The target is the transcriptional repressor CtsR from Syntrophomonadaceae.

Target sequence: MKSLADKIEEYIKVLIERSESKTLELQRTELAETFNCVPSQITYVLATRFTPEEGFVIESRRGGKGYVRIRRIKGSGLVKKIRYSQAEACDWVDALIQQGLLNGREARLIGALIDNQVLGQLGEQADVIRARMLEAIIQWLRSEN

Starting binder: SEEEEEEDERLIEEFLKSEEGREIYKDFEKWFRLLMKALREEGIELSEEDAERLFRKGLVFLIKMMKQ

Structure prediction before any mutation:
Amino acid sequence: MKSLADKIEEYIKVLIERSESKTLELQRTELAETFNCVPSQITYVLATRFTPEEGFVIESRRGGKGYVRIRRIKGSGLVKKIRYSQAEACDWVDALIQQGLLNGREARLIGALIDNQVLGQLGEQADVIRARMLEAIIQWLRSEN
Amino acid sequence: SEEEEEEDERLIEEFLKSEEGREIYKDFEKWFRLLMKALREEGIELSEEDAERLFRKGLVFLIKMMKQ
């Protein structure tokens, strides 16, 4: 028999997979009402079942009170945040080079597209776009180019 | 800014004269399409003019980085 945590996990995953952006925004209290449980149970499920290693990133929004954004990342564990600053993205690229997952030419290409010289005009959205770009590139490289 | 566009175009034209430059340009185009996809997924719509400006800006930046 599936546990309550298993049912919550499955429900969230189905909703994410059906969305076009592979992103779900929810309030923990609303989801807790759906499953007739306390919000801390939702928090536990998110912390243990929706990790970067499982292919997800999570962000609390609007002061963190009950509101969460969850995104599925196909490149399980490689893009760990919904937002990357330029410095964080550079660290990410460097780490992948050290792991042999990117070469120097690829790093320069991605570096040019995620830099504030290009994305800075997007303001606060630059960090979100940077994260999506990193994931998209990894998916491209792994699928066949 | 306005006169810099002429310099940028010369830089791009010179870059494309080599086979290596043309190969890098094709790779940049492919990855730029991924950027455009990412923008659409976040609901950010750029005019064609703004998208072209972004493409050129990124390409010029890449070319300048590679010369250093």

All structures and binding outcomes described here come from computation, and none has been measured.

What does Glu41Tyr do to the starting design? Glu41, on the binder's second helix, lies against the target's Arg132 and forms a salt bridge with it.

Prediction: Binding is essentially unchanged. The tyrosine still touches Arg132 but cannot pair with its charge, so this particular salt bridge seems dispensable. The starting sequence remains the working design.

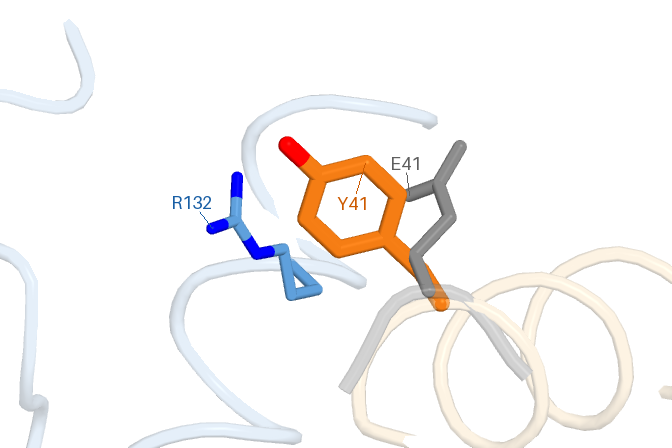
Glu41Tyr beside the target's Arg132, with the old side chain in gray, the new one in orange and target residues in blue. Throughout, dashed lines are the polar contacts of just the one model drawn; a bond that most other predictions lack is treated as absent in the text.

How does Leu35Pro fare? Leu35 sits midway along the second helix, touching the target's Leu119 and Met133.

Prediction: Affinity falls sharply, and the candidate cannot be placed reliably on the target. Proline lacks the backbone hydrogen that a helix needs and has little of leucine's reach, so it probably disturbs both the helix and its hydrophobic contacts. Leu35 stays.

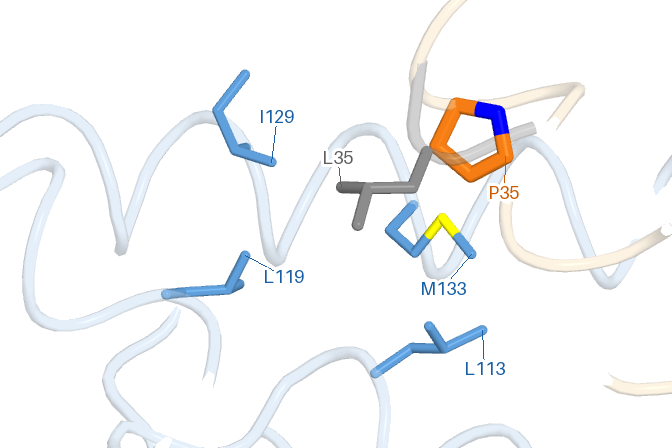
Leu35Pro laid onto the earlier design's pose, with the target's Leu113, Leu119, Ile129 and Met133.

One turn along, what comes of Leu39Glu? The binder's Leu39 rests against the target's Leu122 and Ile129.

Prediction: Binding is greatly reduced. Glutamate reaches the same residues, but the binder's Ala38 and Glu41 lose their close fit with the target's Arg132. The likely cost is holding a charge among hydrocarbon side chains that offer it no partner. The change is dropped.

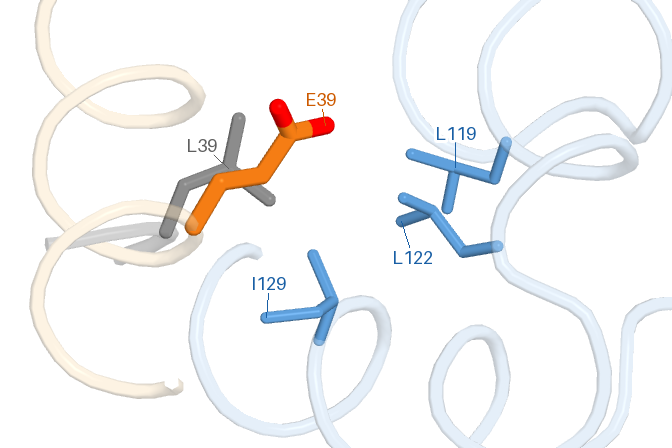
Leu39Glu with the target's Leu119, Leu122 and Ile129.

What about Phe61Trp, on the binder's third helix? Phe61 meets the target's Ala112, Asp115 and Gln117.

Prediction: Affinity stays about level. Tryptophan keeps those neighbors and adds a hydrogen bond to Asp115. The site appears to have room for the larger ring, but a hydrogen bond that merely replaces one to water often gains little. The working design keeps Phe61.

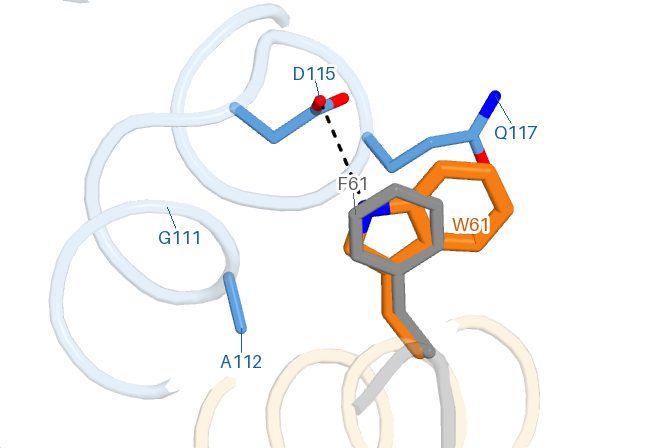
Phe61Trp with the target's Gly111, Ala112, Asp115 and Gln117.

What happens with Leu39Ile? This returns to the binder leucine that touches the target's Leu122 and Ile129.

Prediction: Affinity increases. Isoleucine touches the same residues, while the binder's Trp31 and Leu34 actually shed some contacts, so the contacts alone do not explain the gain. Taken with the glutamate result, it suggests a hydrophobic site that suits isoleucine's shape better than leucine's. This candidate becomes the working design.

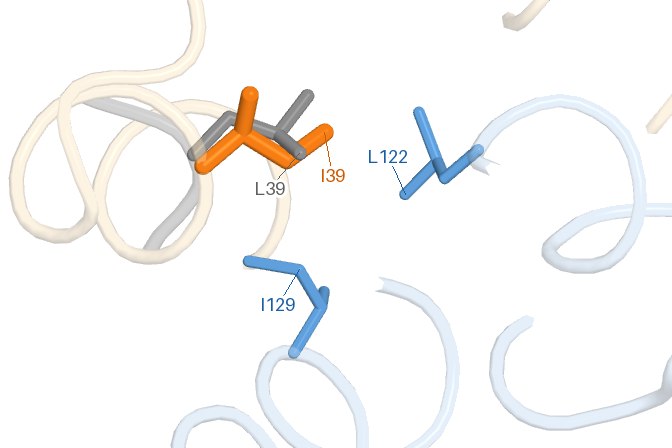
Leu39Ile with the target's Leu122 and Ile129.

How does Glu42Arg compare? Near the end of the second helix, Glu42 lies along the target's Val128, Ile129 and Arg132, making a salt bridge with the arginine.

Prediction: Affinity is lower. The new side chain still touches Val128 and Ile129 and hydrogen bonds to the target's Gln125, but the link to Arg132 is gone. Putting a positive charge where that arginine had a negative partner probably outweighs the new bond. Glu42 is retained.

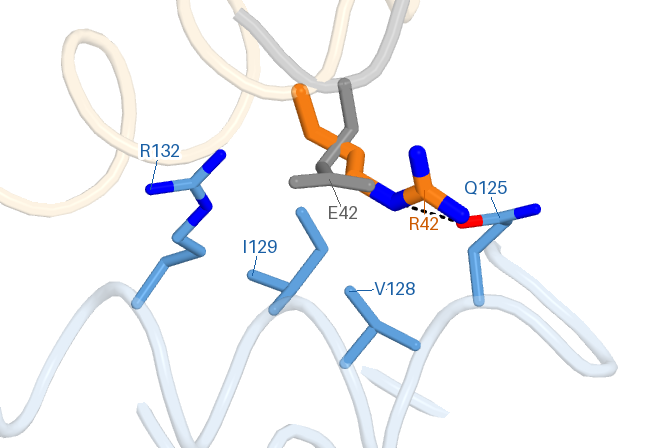
Glu42Arg with the target's Gln125, Val128, Ile129 and Arg132.

And Glu42Asp? It shortens the same glutamate, the one that pairs with the target's Arg132 and touches Val128 and Ile129.

Prediction: Affinity decreases. Aspartate keeps the salt bridge but loses the snug fit against all of those side chains. The binder shifts, picking up contacts elsewhere as its Trp31, Leu34 and Leu35 each lose a hydrophobic partner. Position 42 seems to need glutamate's length as well as its charge, and the change is set aside.

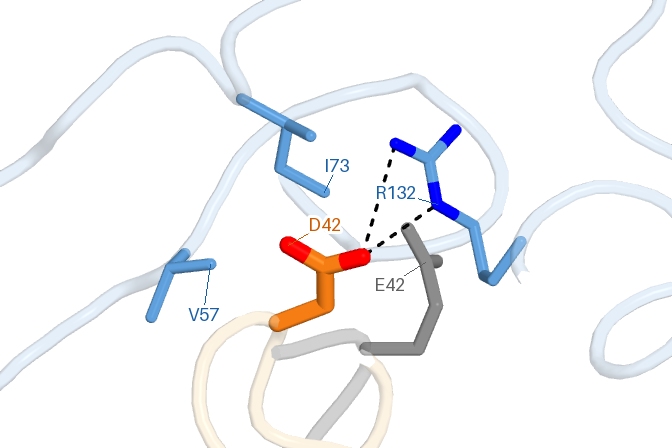
Glu42Asp, with the old binder laid onto the new pose and the target's Val57, Ile73 and Arg132 drawn.

What is the effect of Ile24Leu? Ile24, early in the second helix, only grazes the target's Arg105 and Leu109.

Prediction: Binding is much the same. Leucine settles against Arg105, while the binder's Met65 loses touch with the target's Ala112. This position at the rim appears to accept either shape, and Ile24 stays.

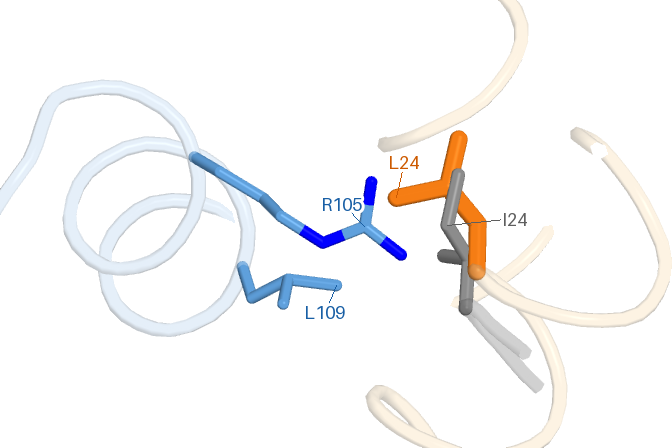
Ile24Leu with the target's Arg105 and Leu109.

Where does Leu35Ile lead? In the working design, Leu35 still touches the target's Leu119 and Met133.

Prediction: Affinity drops steeply. Isoleucine keeps Met133 but no longer reaches Leu119, and the binder's Leu34 and Glu42 also lose contacts. A new hydrogen bond from the binder's Arg53 to the target's Gln121 does not compensate. Isoleucine branches closer to the backbone, and the proline and isoleucine results together suggest that this site depends on leucine's particular shape. The swap that helps at position 39 is rejected here.

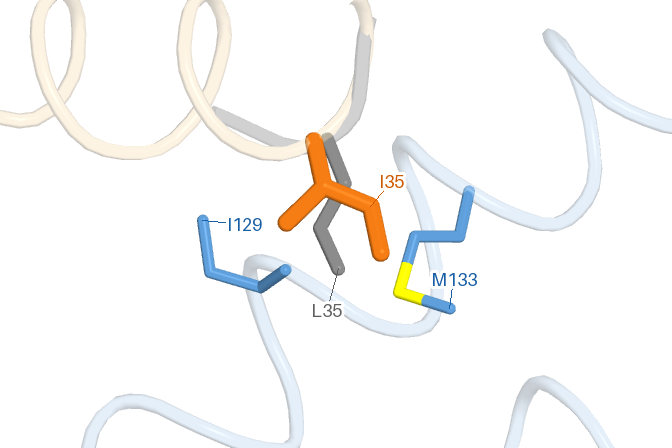
Leu35Ile, with the old binder laid onto the new pose and the target's Ile129 and Met133 drawn.

What does Asp27Glu bring? Asp27, on the second helix, forms a salt bridge with the target's Arg105 and touches Leu109.

Prediction: Binding is improved. Glutamate keeps both interactions, and the binder's Trp31 and Leu34 regain contact with the target's Glu106 and Trp140, respectively. The longer side chain may reach the arginine more comfortably, and glutamate is also generally better suited to a helix than aspartate. Glu27 joins Ile39 in the working design.

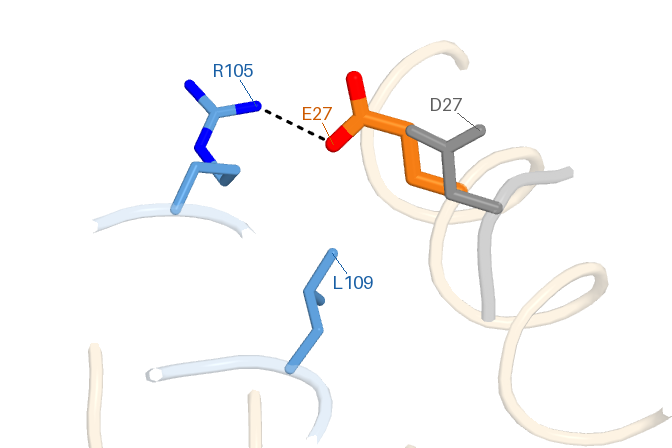
Asp27Glu with the target's Arg105 and Leu109.

How does the design respond to Glu13Arg? Glu13 is on the binder's first helix and has no lasting contact with the target.

Prediction: Affinity holds steady. Arginine finds no regular partner either, although the binder's Lys30 now touches the target's Trp140. The reversed charge is probably too far from the interface to matter, and it is not carried forward.

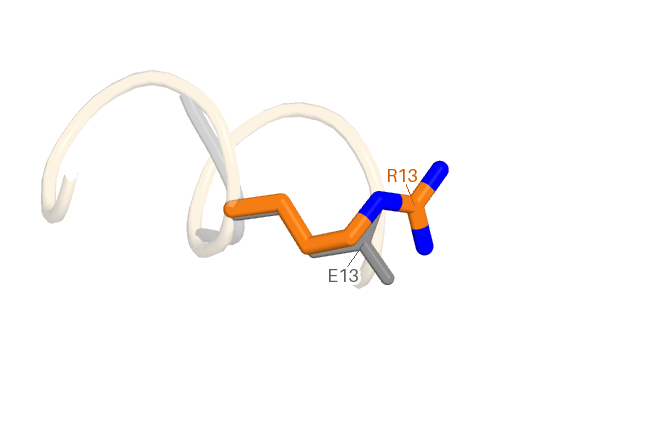
Glu13Arg, with the old binder laid onto the new pose and no target residue near enough to draw.

What follows from Ile44Gln? Ile44 lies in the loop after the second helix, against the target's Gln125 and Ile129.

Prediction: Affinity is far lower. Glutamine stays beside Gln125 but loses Ile129, and a few contacts gained along the second helix do not make up for it. The loop residue probably completes a hydrophobic cluster with the binder's Ile39 around the target's Ile129, a job for which an amide is poorly suited. Ile44 remains.

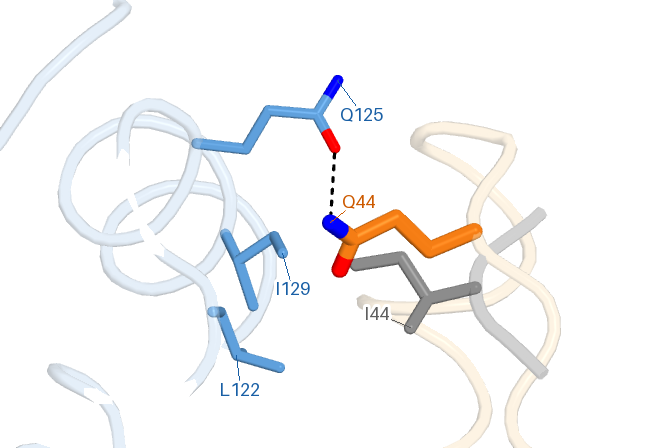
Ile44Gln with the target's Leu122, Gln125 and Ile129.

What about Leu54Asn? Leu54, on the third helix, leans on the target's Val118.

Prediction: Binding is strongly reduced. Asparagine still touches Val118 and even hydrogen bonds to its backbone, while contacts rearrange elsewhere, with losses at the binder's Ile24, Leu35 and Ala38. The bond likely cannot repay the loss of leucine's hydrophobic bulk and the cost of taking an amide out of water. The working design keeps Leu54.

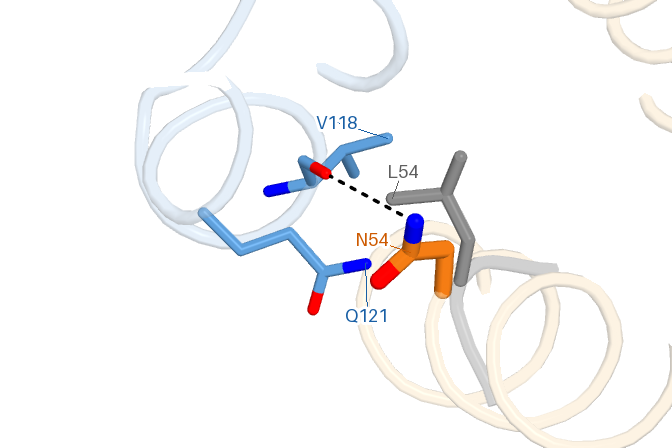
Leu54Asn, with the old binder laid onto the new pose and the target's Val118 and Gln121 drawn.

How does Phe28Leu turn out? Phe28, on the second helix, sits against the target's Leu109 and Leu113.

Prediction: Affinity rises. Leucine keeps both partners. Elsewhere, the binder's Glu41 moves against the target's Arg132, and its Leu35 loses contact with the target's Leu113. These small shifts give no clear explanation, though a smaller, more flexible side chain may fit the target's leucines better than a flat ring. Leu28 is added to the working design.

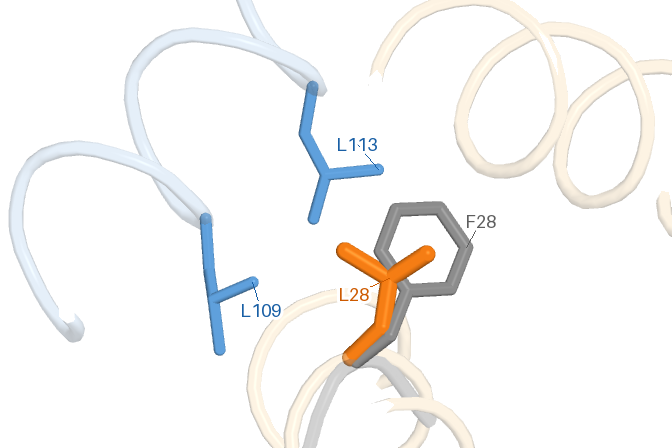
Phe28Leu with the target's Leu109 and Leu113.

What does Lys30Phe do? Lys30, also on the second helix, lies alongside the target's Trp140.

Prediction: Binding is about the same. Phenylalanine touches Trp140 too, but the binder's Leu34 ceases to, so one hydrophobic contact may simply be traded for another. Lys30 is kept.

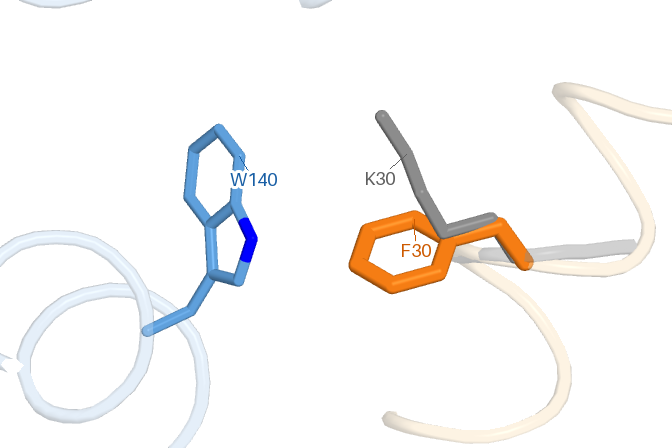
Lys30Phe with the target's Trp140.

What comes of Asp8Asn? Asp8, on the first helix, has no consistent partner on the target.

Prediction: Affinity is effectively unchanged. Asparagine also stays clear of the target. As at position 13, charge on this part of the binder seems to matter little, and the working design stays as it is.

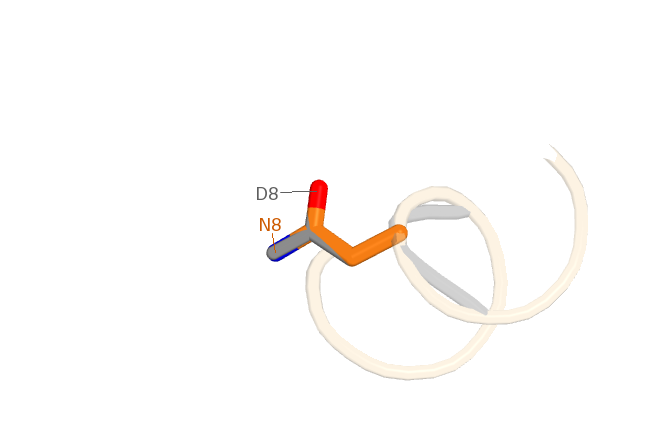
Asp8Asn, with the old binder laid onto the new pose and no target residue close enough to show.

How does Ala38Leu fare? Ala38, on the second helix, sets its methyl group against the target's Arg132 and Met133.

Prediction: Affinity decreases greatly. Leucine touches the same residues, but the binder's Leu34, Glu41 and Glu42 lose their close contacts with the target's Trp140, Arg132 and Val128, respectively. The larger side chain probably acts as a wedge where the helices need to sit close together. Ala38 stays.

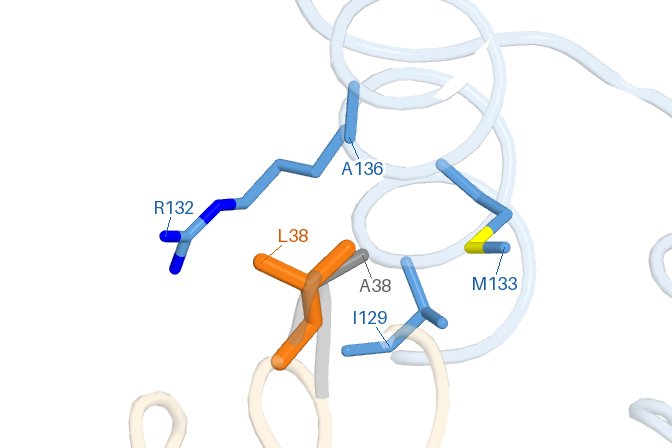
Ala38Leu with the target's Ile129, Arg132, Met133 and Ala136.

The best design overall carries Asp27Glu, Phe28Leu and Leu39Ile. Its predicted affinity is much higher than that of the starting binder, and its interface is modelled with confidence.

Final binder: SEEEEEEDERLIEEFLKSEEGREIYKELEKWFRLLMKAIREEGIELSEEDAERLFRKGLVFLIKMMKQ

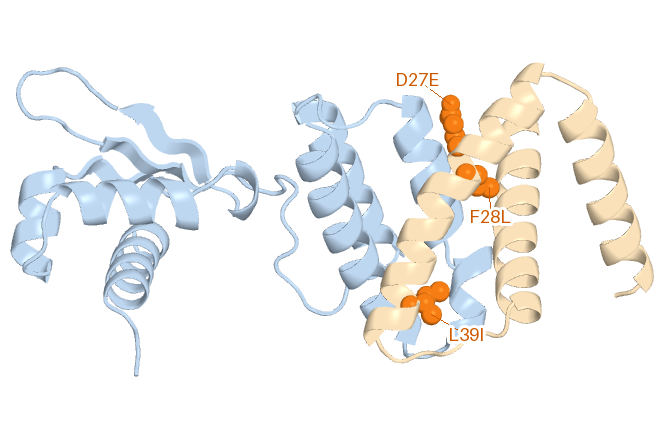
The whole final complex, with the target in pale blue, the binder in pale orange and the side chains that differ from the start as orange spheres.

For this target, the predictions favor a closely fitted hydrophobic face, supplied mainly by the binder's second helix. They favor leucine at 28 against the target's Leu109 and Leu113, leucine at 35 against Leu119 and Met133, and a small alanine at 38. Isoleucines at 39 and 44 cover the target's Ile129. On the third helix, leucine at 54 meets the target's Val118, and either phenylalanine or tryptophan serves at 61. The binder's Trp31, Leu34 and Leu62 also make hydrophobic contacts, though no candidate tests them.

At either end of this face, the predictions favor glutamate over aspartate: at 27 for the target's Arg105 and at 42 for its Arg132. Binder positions 8, 13, 24, 30 and 41 tolerate the alternatives tried. The changes expected to reduce affinity are charged or polar groups at 39, 44 or 54, proline or isoleucine at 35, added bulk at 38, and a shorter or positive side chain at 42. None of the new hydrogen bonds comes with higher predicted affinity, and every predicted gain comes from keeping a residue's charge or hydrophobic character while adjusting its shape.